# A nanobody against a peptidase inhibitor family I36 protein

A tyrosine on a short helix, next to a stretch of β-strand, was the landmark of this site. It belonged to the target, a peptidase inhibitor family I36 protein from Actinomycetes, and the binder was a 119-residue nanobody. All structures and binding outcomes here were predicted by computation, and none came from an assay.

Target sequence: MRAAAATALACLPLTLPVPTSAATSAPRPAVDCPDAYVCIYPEVNFGGQPWVRRAVDGSVKDLPSAIRDRGSSIRNNSARTARVYEKRNYSGRWVCVTRSGGSIHDLRSYNLNDQTRSLKINRNDCG

Starting nanobody: QVQLQESGGGLVQAGGSLRLSCAASGTISRLIVMGWYRQAPGKQREWVAGINYDGNGGYADFVKGRFTISRDNAKNTVFLQMNSLKPEDTAVYYCNRHNQAGRPSNDPWGKGTQVTVSS

Here is the predicted structure of the unmutated complex.
Amino acid sequence: MRAAAATALACLPLTLPVPTSAATSAPRPAVDCPDAYVCIYPEVNFGGQPWVRRAVDGSVKDLPSAIRDRGSSIRNNSARTARVYEKRNYSGRWVCVTRSGGSIHDLRSYNLNDQTRSLKINRNDCG
Amino acid sequence: QVQLQESGGGLVQAGGSLRLSCAASGTISRLIVMGWYRQAPGKQREWVAGINYDGNGGYADFVKGRFTISRDNAKNTVFLQMNSLKPEDTAVYYCNRHNQAGRPSNDPWGKGTQVTVSS
């Protein structure tokens, strides 16, 4: 009478680790304001993550919530002038940032810190 | 201490133009925004325009593109070109350095330069 040895085979579940979608955040760019862009920063001296706009995409009558009323410094690496206004639709107090590398380190010097609401892109010079 | 001297005011008819100058007699930091202010009789002094060393200008709403601020760094001088002048532009115009929040510095005000626009 032969006893059947029930050998329990422990099958190790071979679950491959499913990589969680690795949200690899891109490293901060060294320049952080690309050529042909206007960049509005939430902190003075070009600090924080900027909101960026390619100048050929044109003016913005109402800046998005990411930078609305939060701008503190500006770089303009585009071939166009960039006028930043305190109110929607290009009204109120404003600054003109010269093309091809113009910059404003501190909008408080214009009483415009955290009062950025619209951006007008023009072909004319500042002035 | 930097000394600032305003000039270029005068009497003009409405629609006319004037060019104001602000000569500085000392070194101004490249980070300082220079400004034009005005004060009409019985009114508070108000900001007109400002400019940084690199030529980025800002303007009060009432300017409406009529005024242009500029600077000549070699001459240590800031200018205000005023076009399409109106009687309500009549005031004494002053220059000063900006402090935080775009207000004038604590420096003493100069004598200013009178602008009078007749109708």

Numbering runs sequentially along each chain, without an antibody numbering scheme. The tyrosine was target Y110, and the strand ran from W94 to V97. In the starting model, the binder's CDR2 paired with that strand, while CDR1 and CDR3 met the helix. A script chose the mutations, and each trial was built on and compared with the best design so far, the incumbent.

## Trial 1: N56I

Were the binder to take on N56I, the predicted result would be a large loss of binding. In CDR2, N56 had rested against target V97 and I104 and hydrogen-bonded with T98, S103 and Y110. Isoleucine cannot make side-chain hydrogen bonds, which may have mattered in this background, but the variant gave no reliable pose to examine.

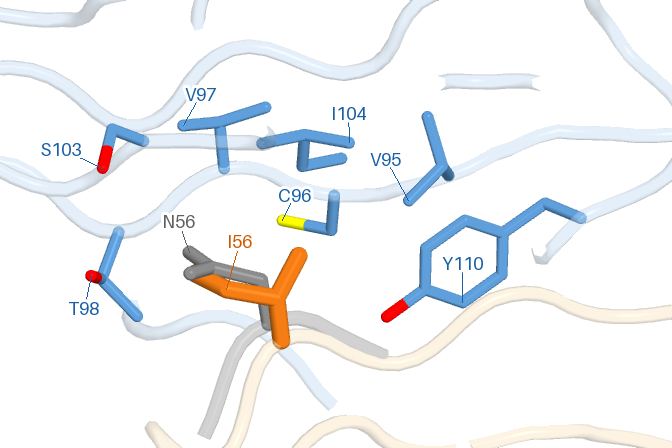
N56I near target V97, T98, I104 and Y110, with the old side chain gray, the new one orange and the target's residues blue. Each close-up shows one of several predicted models, with close polar atoms joined by dashes; the text counts only contacts that most of the models share.

## Trial 2: G55S and Y59R

The complex bearing G55S and Y59R was predicted to be far looser than the incumbent's. Binder G55 had grazed target T98, while Y59 lay against W94 and paired with its backbone. The variant could not be placed with confidence. Either losing the aromatic ring or stiffening the CDR2 turn could have been responsible.

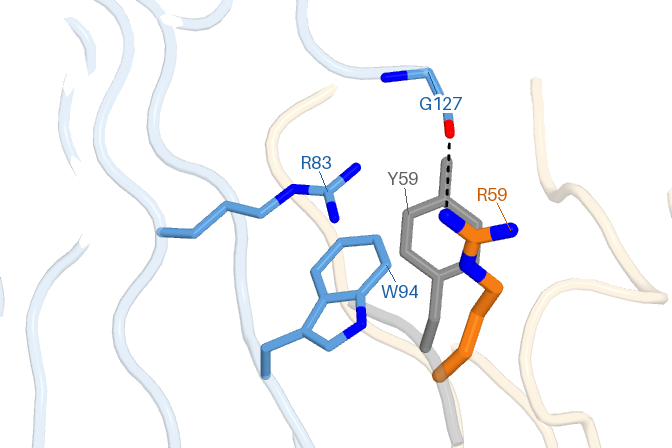
Y59R with target R83, W94 and G127.

## Trial 3: G57Y

Basically, G57Y pushed predicted binding sharply downward. Binder G57 had made a backbone hydrogen bond with target C96, part of the strand pairing. Tyrosine retains those backbone groups, so I suspect its broad, rigid ring was hard to accommodate, though no dependable pose emerged.

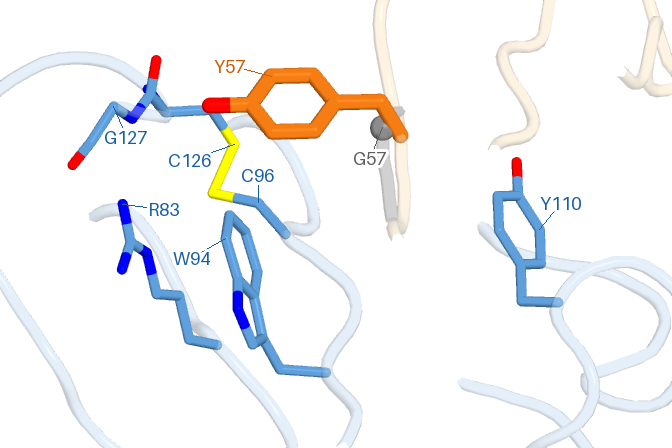
G57Y among target W94, C96, C126 and G127.

## Trial 4: G58M and Y59F

G58M with Y59F appeared in the prediction to impair binding severely, leaving the pose uncertain. Binder G58 had lightly touched target W94, V95 and Y110. Phenylalanine preserved the ring that had met W94, so methionine in a glycine's space seemed the likelier culprit, although the pair could not be separated.

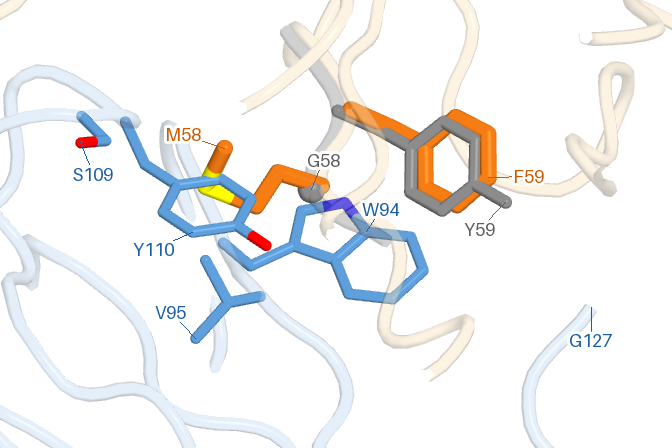
G58M and Y59F laid onto the earlier pose, near target W94, V95 and Y110.

## Trial 5: I51L

Once I51L was introduced, the binder became a far weaker one by prediction, with no well-defined pose. At the base of CDR2, I51 had only brushed target Y110. That faint contact did not explain such a large response to a conservative mutation.

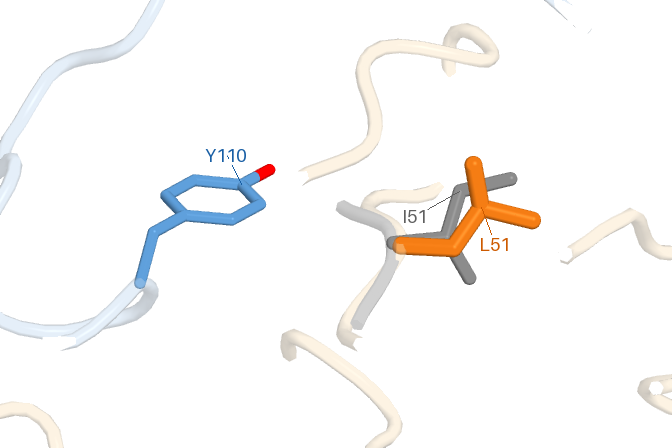
I51L beside target Y110.

## Trial 6: L31N and R103D

Were the binder to carry L31N and R103D, the expected result would be much poorer binding. Neither L31 in CDR1 nor R103 in CDR3 had touched the target consistently, and the variant did not dock convincingly. The contacts offered no explanation.

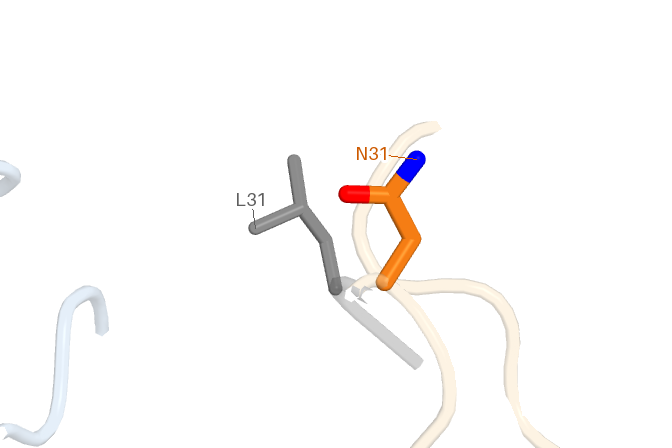
L31N, with no target residue close enough to be drawn.

## Trial 7: N56H

The complex with N56H was modelled as far looser than the incumbent's, and its geometry was unresolved. Histidine can donate and accept hydrogen bonds, but its ring may have fitted poorly where asparagine had sat among target V97, T98, S103, I104 and Y110.

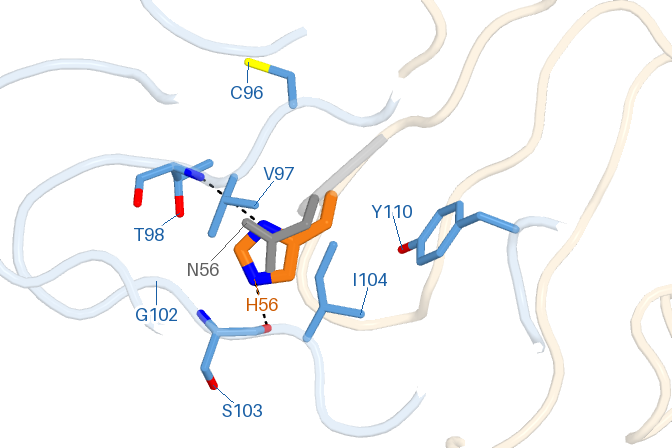
N56H among target V97, T98, S103, I104 and Y110.

## Trial 8: G58L

G58L drove computed binding steeply downward and left no trustworthy pose. This time position 58 changed alone. Glycine's light contacts with target W94, V95 and Y110 might have looked like a cavity to fill, but more probably marked a close approach with no room for leucine.

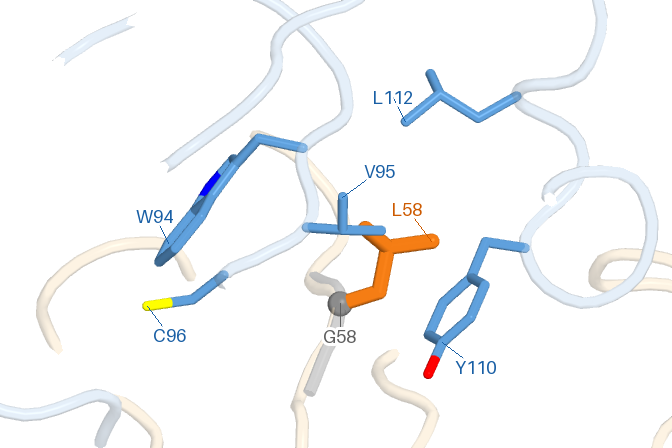
G58L laid onto the earlier pose, near target W94, V95 and Y110.

## Trial 9: G57M

G57M appeared to improve predicted binding plainly. M57 kept glycine's backbone hydrogen bond with target C96 and added side-chain packing against C126 and G127, the target's C-terminus. Binder framework residue W47 also gained contacts with target Y110 and N111.

I infer that a slender, flexible side chain could follow this surface where tyrosine's ring could not, burying more of it while preserving the strand pairing. G57M was carried forward in the new incumbent.

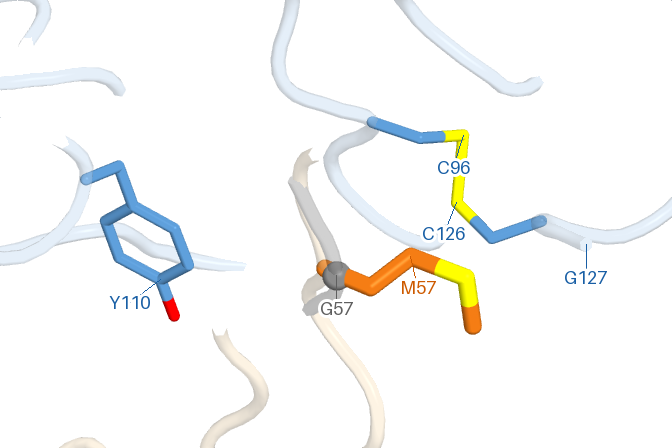
G57M with target C96, Y110, C126 and G127.

## Trial 10: G58K and Y59F

With G58K and Y59F introduced, the binder became much weaker in the model and had no settled pose. Lysine would have brought bulk and charge to glycine's spot beside target W94, V95 and Y110. That was a plausible cause, but the hydroxyl lost from binder Y59 could not be excluded.

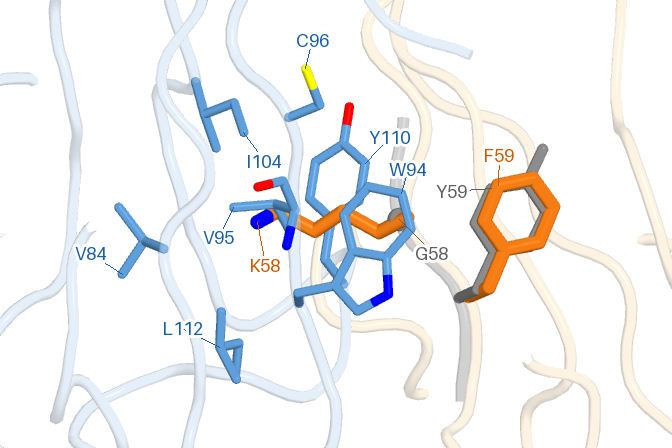
G58K and Y59F laid onto the earlier pose, near target W94, V95 and Y110.

## Trial 11: L31F and I51W

Adding L31F and I51W would, by prediction, bring a large loss of binding. In this incumbent, binder L31 leaned on target H105, and I51 still skimmed Y110. Either aromatic ring might have crowded its surroundings, but without a credible pose I could not say which.

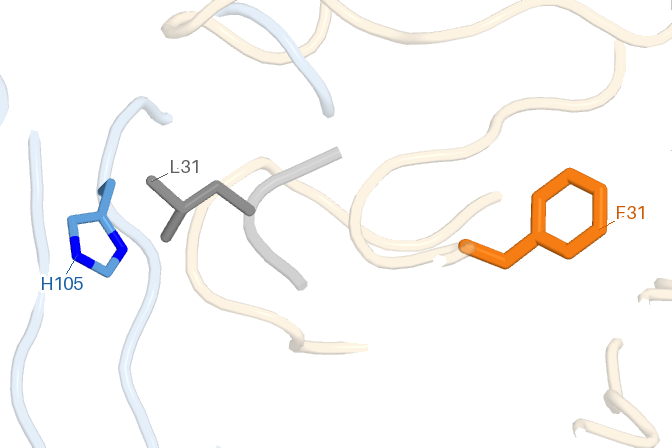
L31F laid onto the earlier pose, beside target H105.

## Trial 12: G58D and Y59V

The complex bearing G58D and Y59V was expected to be far looser than the incumbent's, and no firm pose was found. Aspartate would have put a charge close to target V95 and Y110, while valine removed the ring that had covered W94. Either could have disturbed the strand pairing.

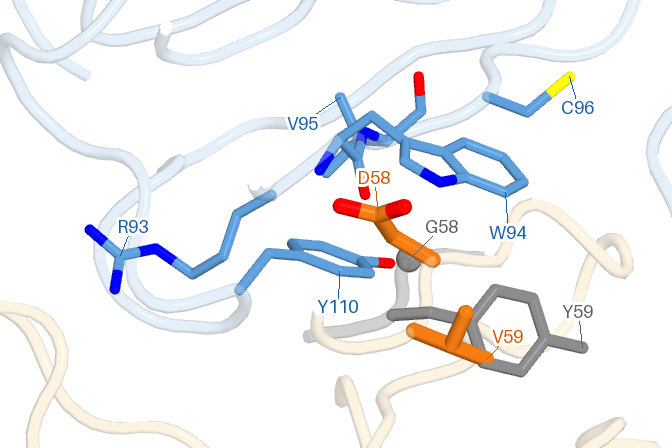
G58D and Y59V laid onto the earlier pose, near target W94, V95 and Y110.

## Trial 13: G58Y

G58Y sent predicted binding a long way down, with no reliable placement. Like leucine, tyrosine failed here as a single mutation. This strengthened the inference that the binder needed glycine to lie so close to target W94, V95 and Y110.

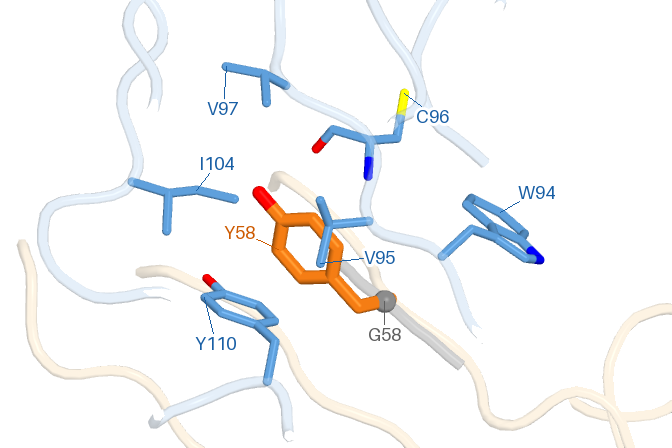
G58Y laid onto the earlier pose, near target W94, V95 and Y110.

## Trial 14: I51R and N56I

I51R with N56I appeared to improve modelled binding greatly. Binder R51 only grazed target Y110, as isoleucine had. I56 gave up asparagine's hydrogen bonds and nestled against target V97, T98, G102, S103, I104 and Y110. Elsewhere, binder L31 lost its packing against target H105, and binder N52 lost a hydrogen bond to the backbone of target S103.

A hydrophobic side chain plausibly suited a pocket lined by valine, isoleucine and tyrosine. Yet N56I alone had fared very badly in the starting design, so its value seemed to depend on R51, M57 or both, in a way the contacts did not reveal. Neither mutation could take sole credit, and both joined G57M in the new incumbent.

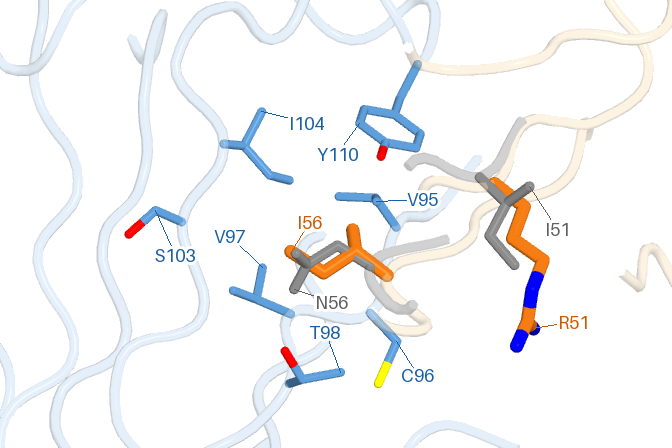
N56I and I51R, with target V97, T98, S103, I104 and Y110.

## Trial 15: G50R and G58P

Once G50R and G58P were introduced, the binder was predicted to be far weaker, and its placement became uncertain. Both CDR2 glycines had lain close to target Y110, with G58 also near W94 and V95. Arginine adds considerable bulk, and proline restricts the backbone and removes its amide hydrogen, so either could have spoiled the fit.

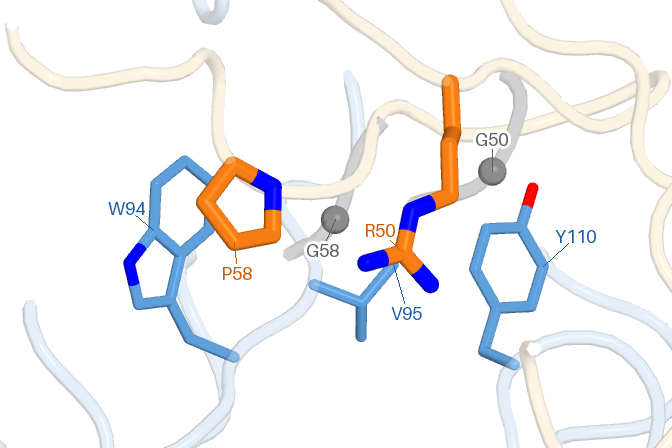
G50R and G58P near target W94, V95 and Y110.

## Trial 16: I56M and H98K

Were the binder to take on I56M and H98K, the computed result would be a severe loss of binding. I56 had filled the pocket around target V97 and I104, and H98 in CDR3 had rested against target S109. No convincing pose remained. Methionine may have lacked isoleucine's compact shape, or lysine may have suited the helix poorly.

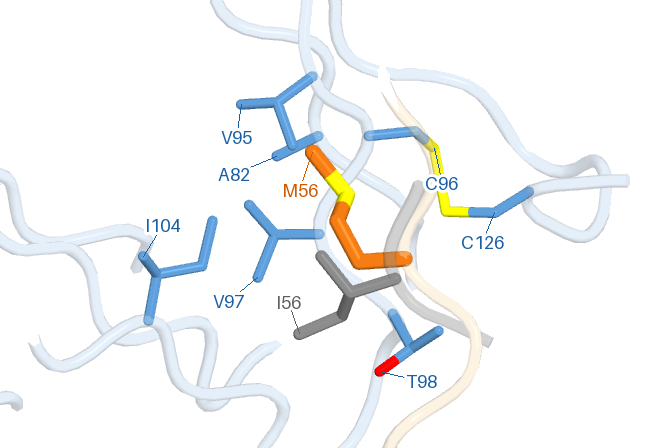
I56M laid onto the earlier pose, near target V97, T98 and I104.

## Trial 17: V33I

The complex with V33I was predicted to be far looser than the incumbent's. In CDR1, V33 had sat against target S109 and Y110. Isoleucine adds just one methylene group, which suggested a fit with little slack, though the model was too uncertain to show a clash.

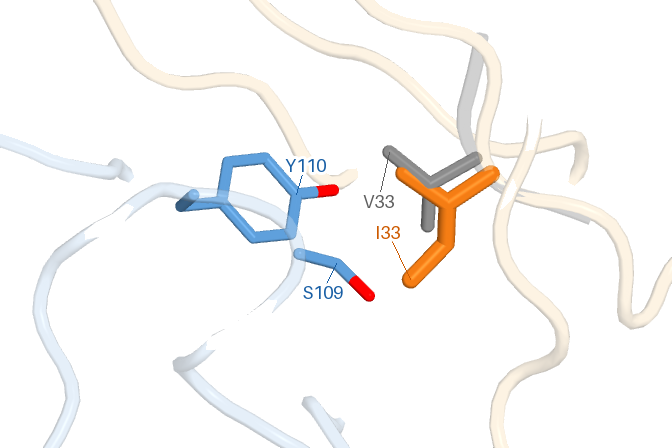
V33I beside target S109 and Y110.

## Trial 18: L31H and Q100R

Together, L31H and Q100R pushed predicted binding sharply downward. In CDR3, Q100 had lain against target H105 and hydrogen-bonded to S109 and the backbone of D106, whereas R100 merely brushed H105 and D106. Binder H31 lost leucine's faint touch on H105. Binder A101 gained a backbone hydrogen bond to target R108, evidently too little to compensate. Losing the glutamine's bonds seemed the likelier cause, although neither mutation was tested alone.

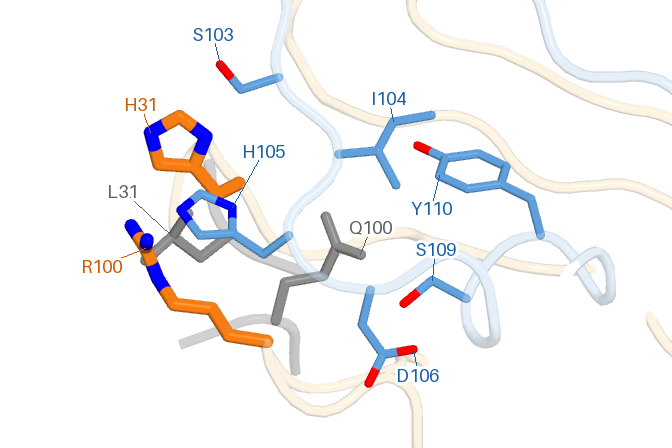
L31H and Q100R near target H105, D106 and S109.

## The best design

The best design came from trial 14 and carried I51R, N56I and G57M, all in CDR2. It was predicted to bind far better than the starting nanobody, with a confidently modelled interface.

Final sequence: QVQLQESGGGLVQAGGSLRLSCAASGTISRLIVMGWYRQAPGKQREWVAGRNYDGIMGYADFVKGRFTISRDNAKNTVFLQMNSLKPEDTAVYYCNRHNQAGRPSNDPWGKGTQVTVSS

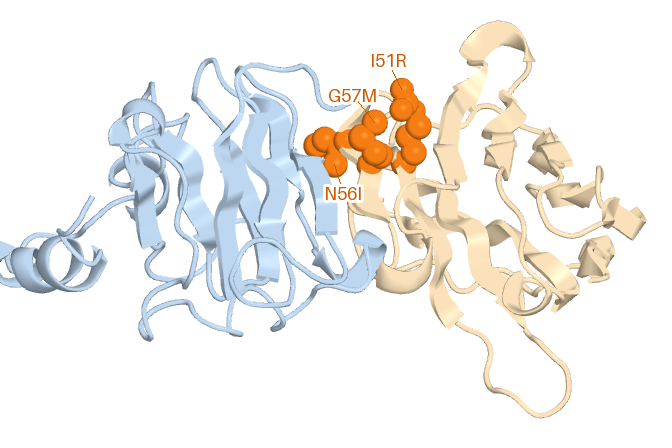
The whole final complex, with the target pale blue, the binder pale orange and the side chains that differ from the start as orange spheres.

## What this target wants from a binder

The predictions favored a CDR2 paired with the target's strand, through backbone hydrogen bonds from binder 57 to target C96 and from binder 59 to target W94. Position 57 did best with a flexible methionine reaching target C126 and G127. Position 56 did best with a compact isoleucine in the pocket by target V97, I104 and Y110, but only alongside R51 and M57. Glycine was favored at 58. Tyrosine at 59 covered target W94, though its replacements were never tested alone.

Around the target's helix, the models favored a small valine at binder 33 against S109 and Y110. They also retained binder W47 against target R93, Y110 and N111, binder H98 against target S109, and binder Q100 as a neutral hydrogen-bonding partner for target D106 and S109. Binder D61 met target G92 at the far end of the strand.

The predictions argued against adding a side chain at 58, placing tyrosine at 57 or histidine at 56, and enlarging V33. They also gave no reason to treat conservative mutations as safe, since even I51L, at a position that hardly met the target, brought a large predicted loss.